# Substitutions in a minibinder against MsrA

The target is peptide methionine sulfoxide reductase MsrA from Bacteroidales.

Target sequence: MLTVYFAGGCFWGTQHYFKQIKGVVNTCVGYANSTIPHPTYHEVCTGMTMAVEGVEVQYDPAVVSLEFLIELYFKSIDPTSLNRQGGDKGTQYRTGIYYTNAEQQHIIIDTVNRLAKDYDRPVVVEIMQLKNFYPAEEYHQDYLDKNPNGYCHIHPELFELARKANMQ

Starting binder: QNPFLILFTLEGLVARMSPADRRELERLVERRREAYEAGGDTPDPEKSPGYMAADARLDAFADRAYEKYFGEEFEEARAYARALRR

Every structure and binding outcome here is a computed prediction, with no experimental measurement behind it.

## 1. D59L

Binder D59, in helix 3, forms a salt bridge with target R84. If I introduce D59L, does binding go down?

No, predicted binding goes up, and this becomes the working design. L59 only grazes target N83, R84, K89 and G90, so the contacts do not explain the gain.

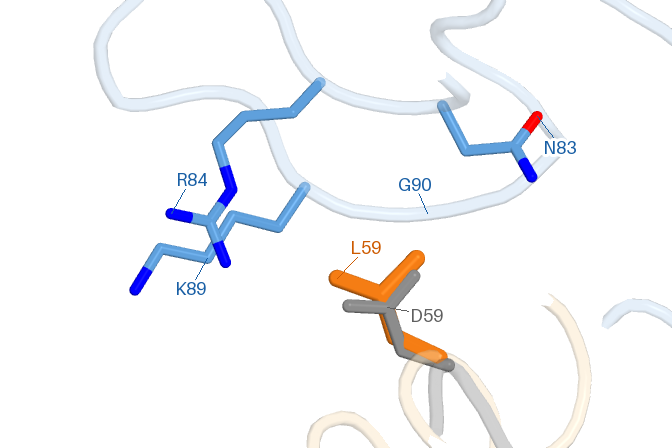
D59L beside target N83, R84, K89 and G90, with the old side chain gray, the new one orange and target residues blue. In every panel, a dashed line is a polar contact in that particular model; the text counts only contacts that most of the models share.

## 2. N2H and E11L

Binder loop residue N2 hydrogen-bonds to the backbone of target N113, and E11 in helix 1 forms a salt bridge with target K131. How do N2H and E11L alter the interaction?

The predicted interaction is greatly diminished, and neither is kept. The binder has no reliable placement. Leucine cannot pair with lysine's charge, a plausible cost, though N2H may contribute.

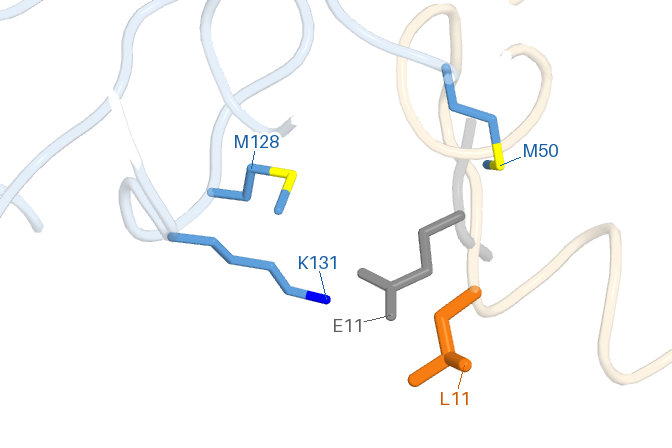
E11L, laid onto the working design's pose, near target M50, M128 and K131.

## 3. I6V, E11K and R33K

Binder loop residue I6 touches target P122 and shares a backbone hydrogen bond with V123. E11 pairs with target K131, and R33 in helix 2 rests on target T46. Are I6V, E11K and R33K a good idea or a bad one?

A bad one: predicted binding drops sharply, and the working design stands. No dependable pose emerges. K11 may repel target K131, but its effect is not isolated.

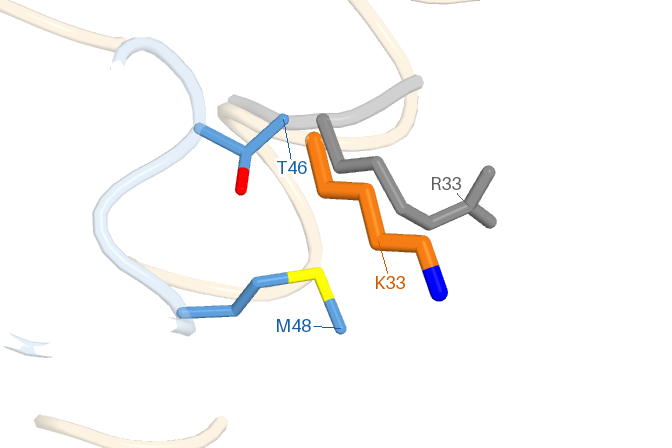
R33K beside target T46 and M48.

## 4. R32I, R33M and Y66K

In binder helix 2, R32 hydrogen-bonds to the backbone of target C45 and T46, and R33 touches T46. In helix 3, Y66 lies against target L82. If I introduce R32I, R33M and Y66K, does binding go down?

Yes, predicted binding falls steeply, and all three are dropped. The pose is uncertain. Losing the aromatic cover over target L82 is one possible cause.

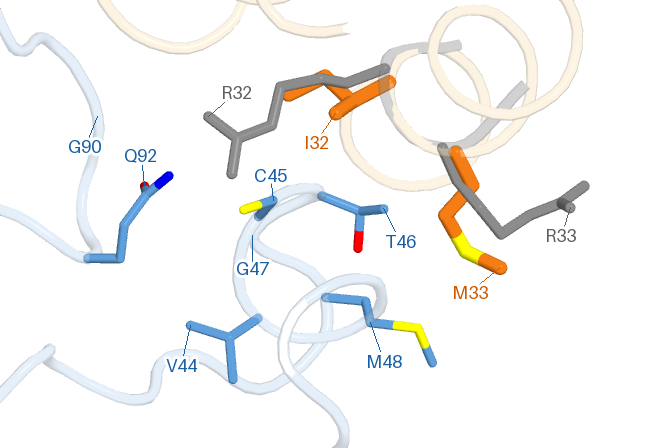
R32I and R33M with target C45, T46, G47 and M48.

## 5. N2L, V14M and E46V

Binder N2 bonds to target N113, V14 in helix 1 grazes target M50, and loop residue E46 hydrogen-bonds to target Y41. What do N2L, V14M and E46V do to the interaction?

It is diminished in the prediction, so the working design stays. M14 packs against target M50 and V46 against C45, while L2 only brushes target I109 and N113. Binder L10 loses target T91, and binder F74 loses V124. The added packing probably fails to repay these losses and the two hydrogen bonds.

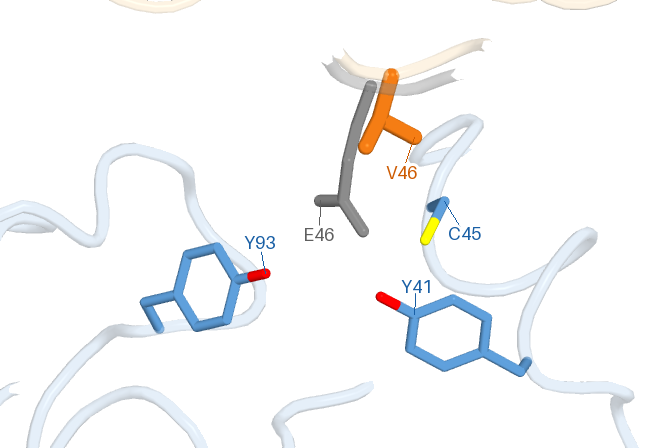
E46V near target Y41, C45 and Y93.

## 6. N2F, T9K and F74Y

Binder N2 bonds to target N113, loop residue T9 sits against target E126 and M128, and F74 in helix 3 covers target P122 and V124. N2F, T9K and F74Y: good idea or bad?

Bad, as computed binding is far weaker, and none is carried forward. Without a trustworthy pose, the loss cannot be traced to any one substitution.

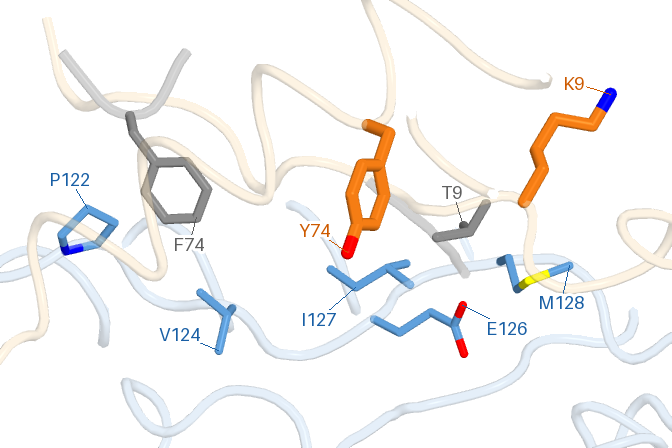
T9K and F74Y with target P122, V124, E126 and M128.

## 7. E46Y, L59D and D63T

Binder E46 hydrogen-bonds to target Y41. In helix 3, L59 skims target N83, R84, K89 and G90, and D63 skims target L82 and N83. If I make E46Y, L59D and D63T, does binding fall?

Yes, a large fall is predicted, and the set is discarded. The binder cannot be placed with confidence. A bulky tyrosine may disrupt the bond to target Y41, although the other substitutions could matter as much.

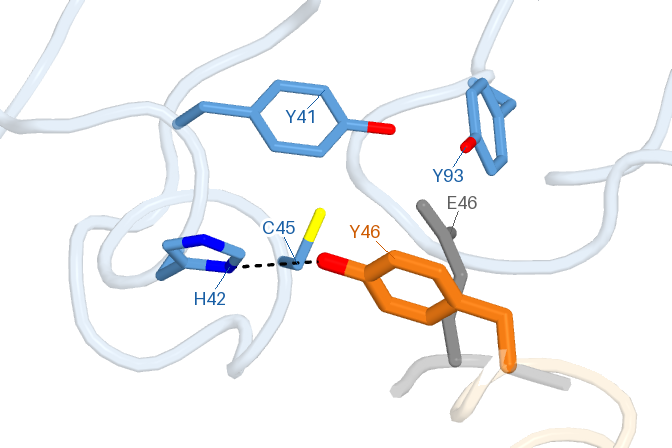
E46Y beside target Y41, H42, C45 and Y93.

## 8. L7I, L10V and L59M

Binder L10, in helix 1, nestles among target M50, T91 and R94 and makes a backbone hydrogen bond to E126. Loop residue L7 brushes target I127, and L59 skims the target loop around K89. How do L7I, L10V and L59M change the interaction?

The modelled interaction is diminished, and the leucines stay. The new pose is unreliable, but valine may be too short to fill the space L10 occupies.

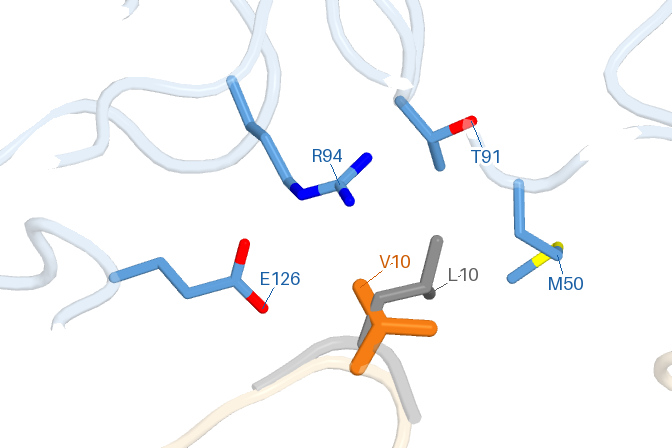
L10V among target M50, T91, R94 and E126.

## 9. T9I

Binder T9 lies against the target strand at E126 and M128. Is T9I alone a good idea or a bad one?

A bad one, with predicted binding far lower, so T9 remains. No convincing pose is found. Isoleucine keeps threonine's branching but is larger and has no polar group, which suggests that a purely hydrophobic side chain is a poor neighbor for the acidic E126.

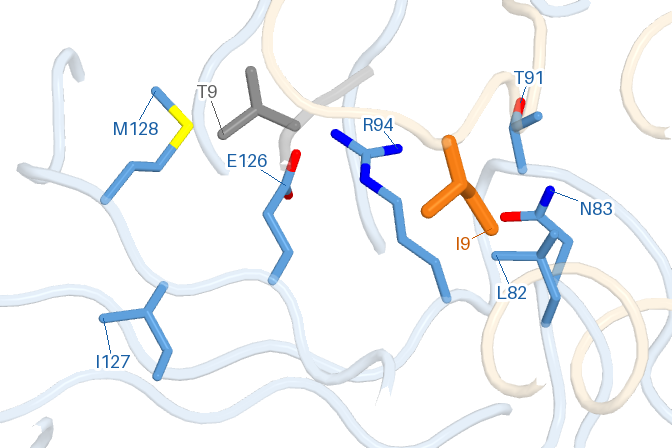
T9I, laid onto the working design's pose, near target E126, I127 and M128.

## 10. D55K and L59D

In binder helix 3, D55 lightly touches target K89, and L59 skims the same target loop. If I introduce D55K and L59D, does binding go down?

No, predicted binding rises greatly, and both enter the working design. K55 hydrogen-bonds to the backbone of target K89, while binder D59 packs against that lysine and binder D63 gains a salt bridge to it. Binder I6 gains target I109 and I127. Binder F4 loses target A116, and binder R32 and Y51 lose bonds to the target backbone at T46 and C45, respectively.

Aspartate at 59 trails leucine in step 1, so its value probably depends on its neighbors. K55 may help settle target K89 beside the binder's two acids.

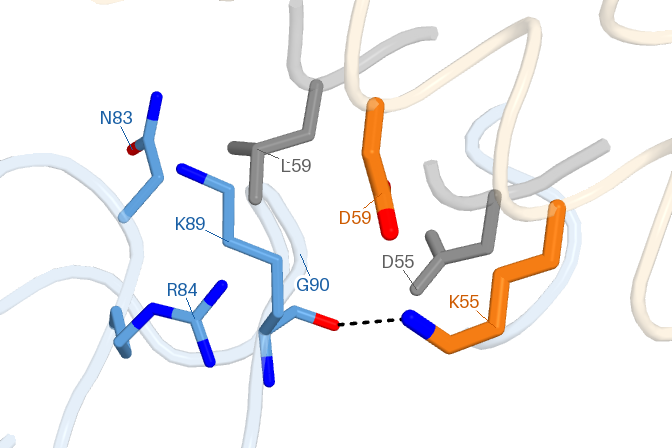
L59D and D55K with target N83, R84, K89 and G90.

## 11. R32T, A62H and L84H

Binder R32 bonds to the backbone of target C45 and touches T46. In helix 3, A62 grazes target T91 and L84 rests on target K117. How do R32T, A62H and L84H alter the interaction?

The predicted interaction is greatly enhanced, and all three are carried forward. T32 still touches target T46, H62 packs against target T91, and H84 only brushes target K117. Binder E46 and Y51 regain hydrogen bonds to target Y41 and the C45 backbone. Perhaps histidine fills a gap at 62 while the smaller threonine lets its neighbors settle, but no single substitution can take the credit.

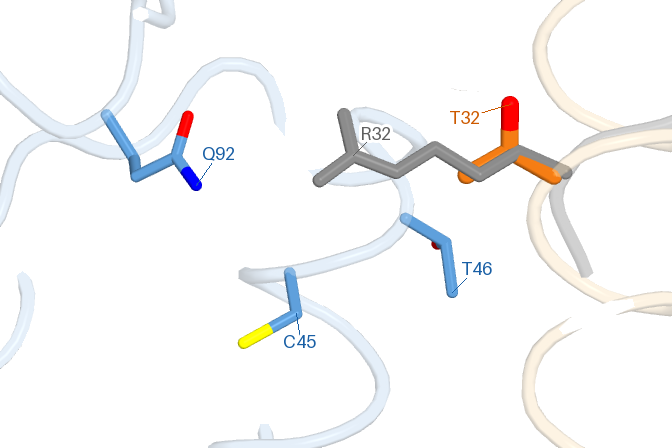
R32T beside target C45, T46 and Q92.

## 12. N2Y and A77L

Binder N2 now only brushes target N113, and A77 in helix 3 sits on target P122. N2Y with A77L: good idea or bad?

Bad; predicted binding drops, and neither is kept. Y2 packs against target N113 and L77 against P122. Binder L5 takes over target I127 from I6, while binder R82 loses target D120 and binder R86 loses its backbone bond to target K117. The extra bulk may nudge the binder's tail away.

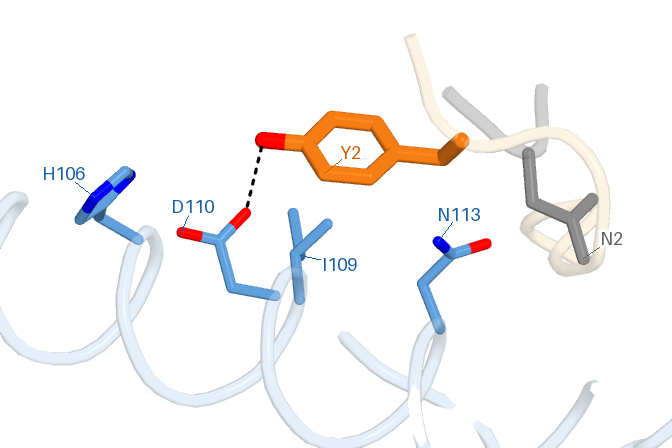
N2Y near target H106, I109, D110 and N113.

## 13. Y66F

Binder Y66 lies against target L82. If I remove its hydroxyl with Y66F, does binding go down?

No, predicted binding holds about steady, and the working design keeps Y66. F66 makes the same contact, suggesting that the ring does the work here.

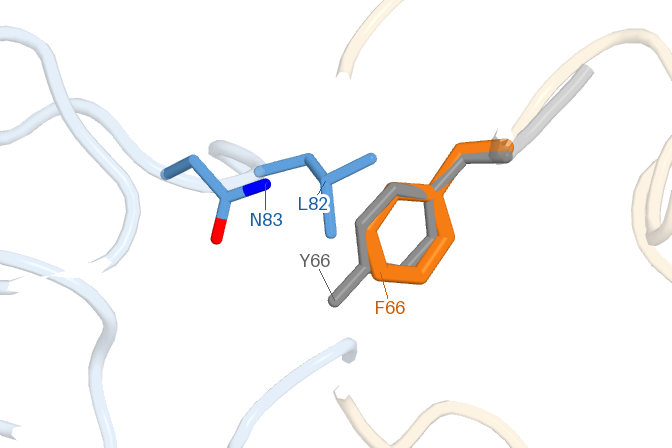
Y66F beside target L82 and N83.

## 14. T9K and Y51F

Binder T9 touches target E126 and M128, and Y51 in helix 3 hydrogen-bonds to the backbone of target C45. How do T9K and Y51F affect the interaction?

They leave the predicted interaction essentially unaltered and are not adopted. K9 keeps both contacts, and F51 trades the hydrogen bond for packing on C45. Binder E46 loses target Y41, binder R33 gains target M48, and binder R78 and R86 approach like charges at target R121 and R114.

Lysine's charge may suit target E126 better than isoleucine does. T9K also appears in step 6, but with different partners and in an earlier working design.

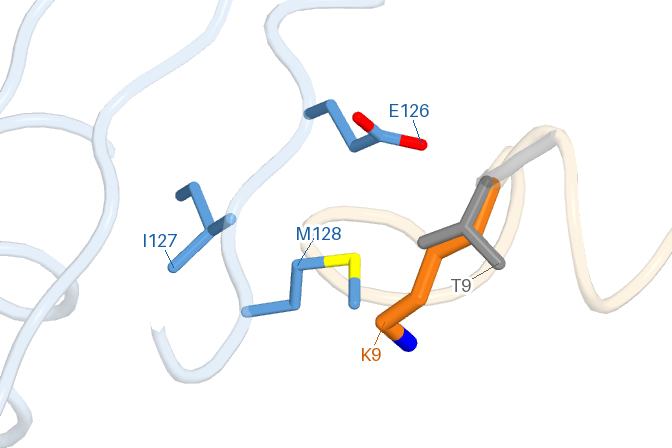
T9K with target E126, I127 and M128.

## 15. L5I, D59N and H62D

Binder loop residue L5 contacts target V112 and N113, D59 rests on target K89, and H62 on target T91. Are L5I, D59N and H62D a good idea or a bad one?

Neither, really: computed binding holds steady, and the working design stays. I5 adds target I109, N59 adds a hydrogen bond to the backbone of target K89, and D62 still touches target T91. Binder K55 shifts its bond from the backbone of target K89 to that of C45. These exchanges may roughly cancel.

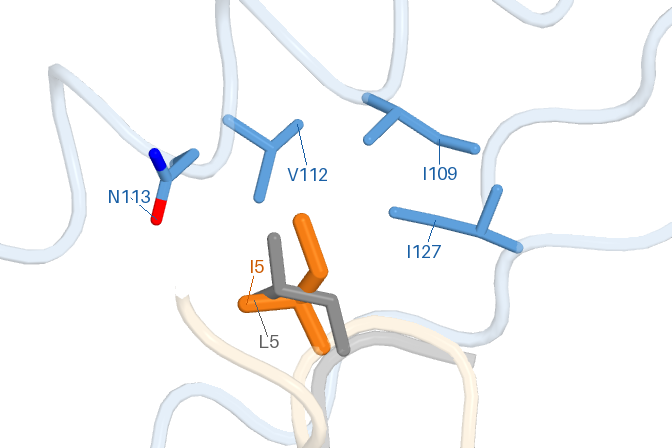
L5I among target I109, V112, N113 and I127.

## What this target wants from a binder

The best design overall comes from step 11, with predicted binding far better than the start. It carries R32T, D55K, A62H and L84H, with position 59 back at aspartate.

Final binder: QNPFLILFTLEGLVARMSPADRRELERLVERTREAYEAGGDTPDPEKSPGYMAAKARLDAFHDRAYEKYFGEEFEEARAYARAHRR

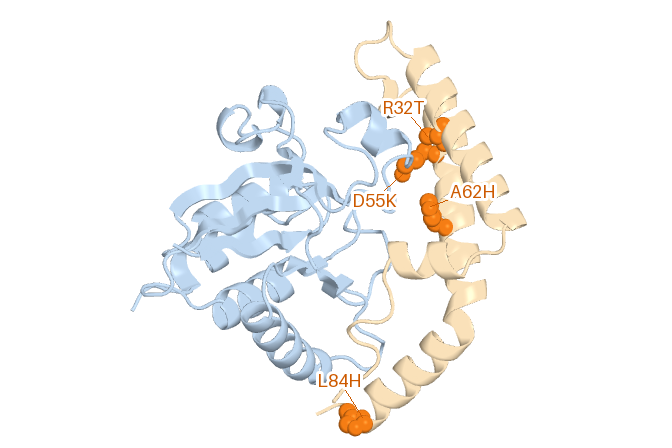
The final complex, with the target pale blue, the binder pale orange and side chains that differ from the start as orange spheres.

The predictions favor hydrophobic binder residues at 5 and 6 against target I109, V112 and I127, and leucine at 10 among target M50, T91 and R94. Beside that leucine, they favor a polar side chain at 9 and an acid at 11 facing target K131.

In helix 3, they favor binder K55, D59 and D63 gathered around target K89, and an aromatic ring at 66 over target L82. Binder T32, H62 and H84 are favored as a group, though 59 and 62 appear to accept other polar residues. Binder E46 and Y51 supply hydrogen bonds to target Y41 and C45, while the binder's tail lies along target K117 to P122.

The clearest thing to avoid is isoleucine at binder position 9. With less certainty, because these substitutions come in combinations, the predictions also disfavor removing the acid at 11, shortening L10, hydrophobic replacements for E46, lysine at 66, and added bulk at 2 and 77.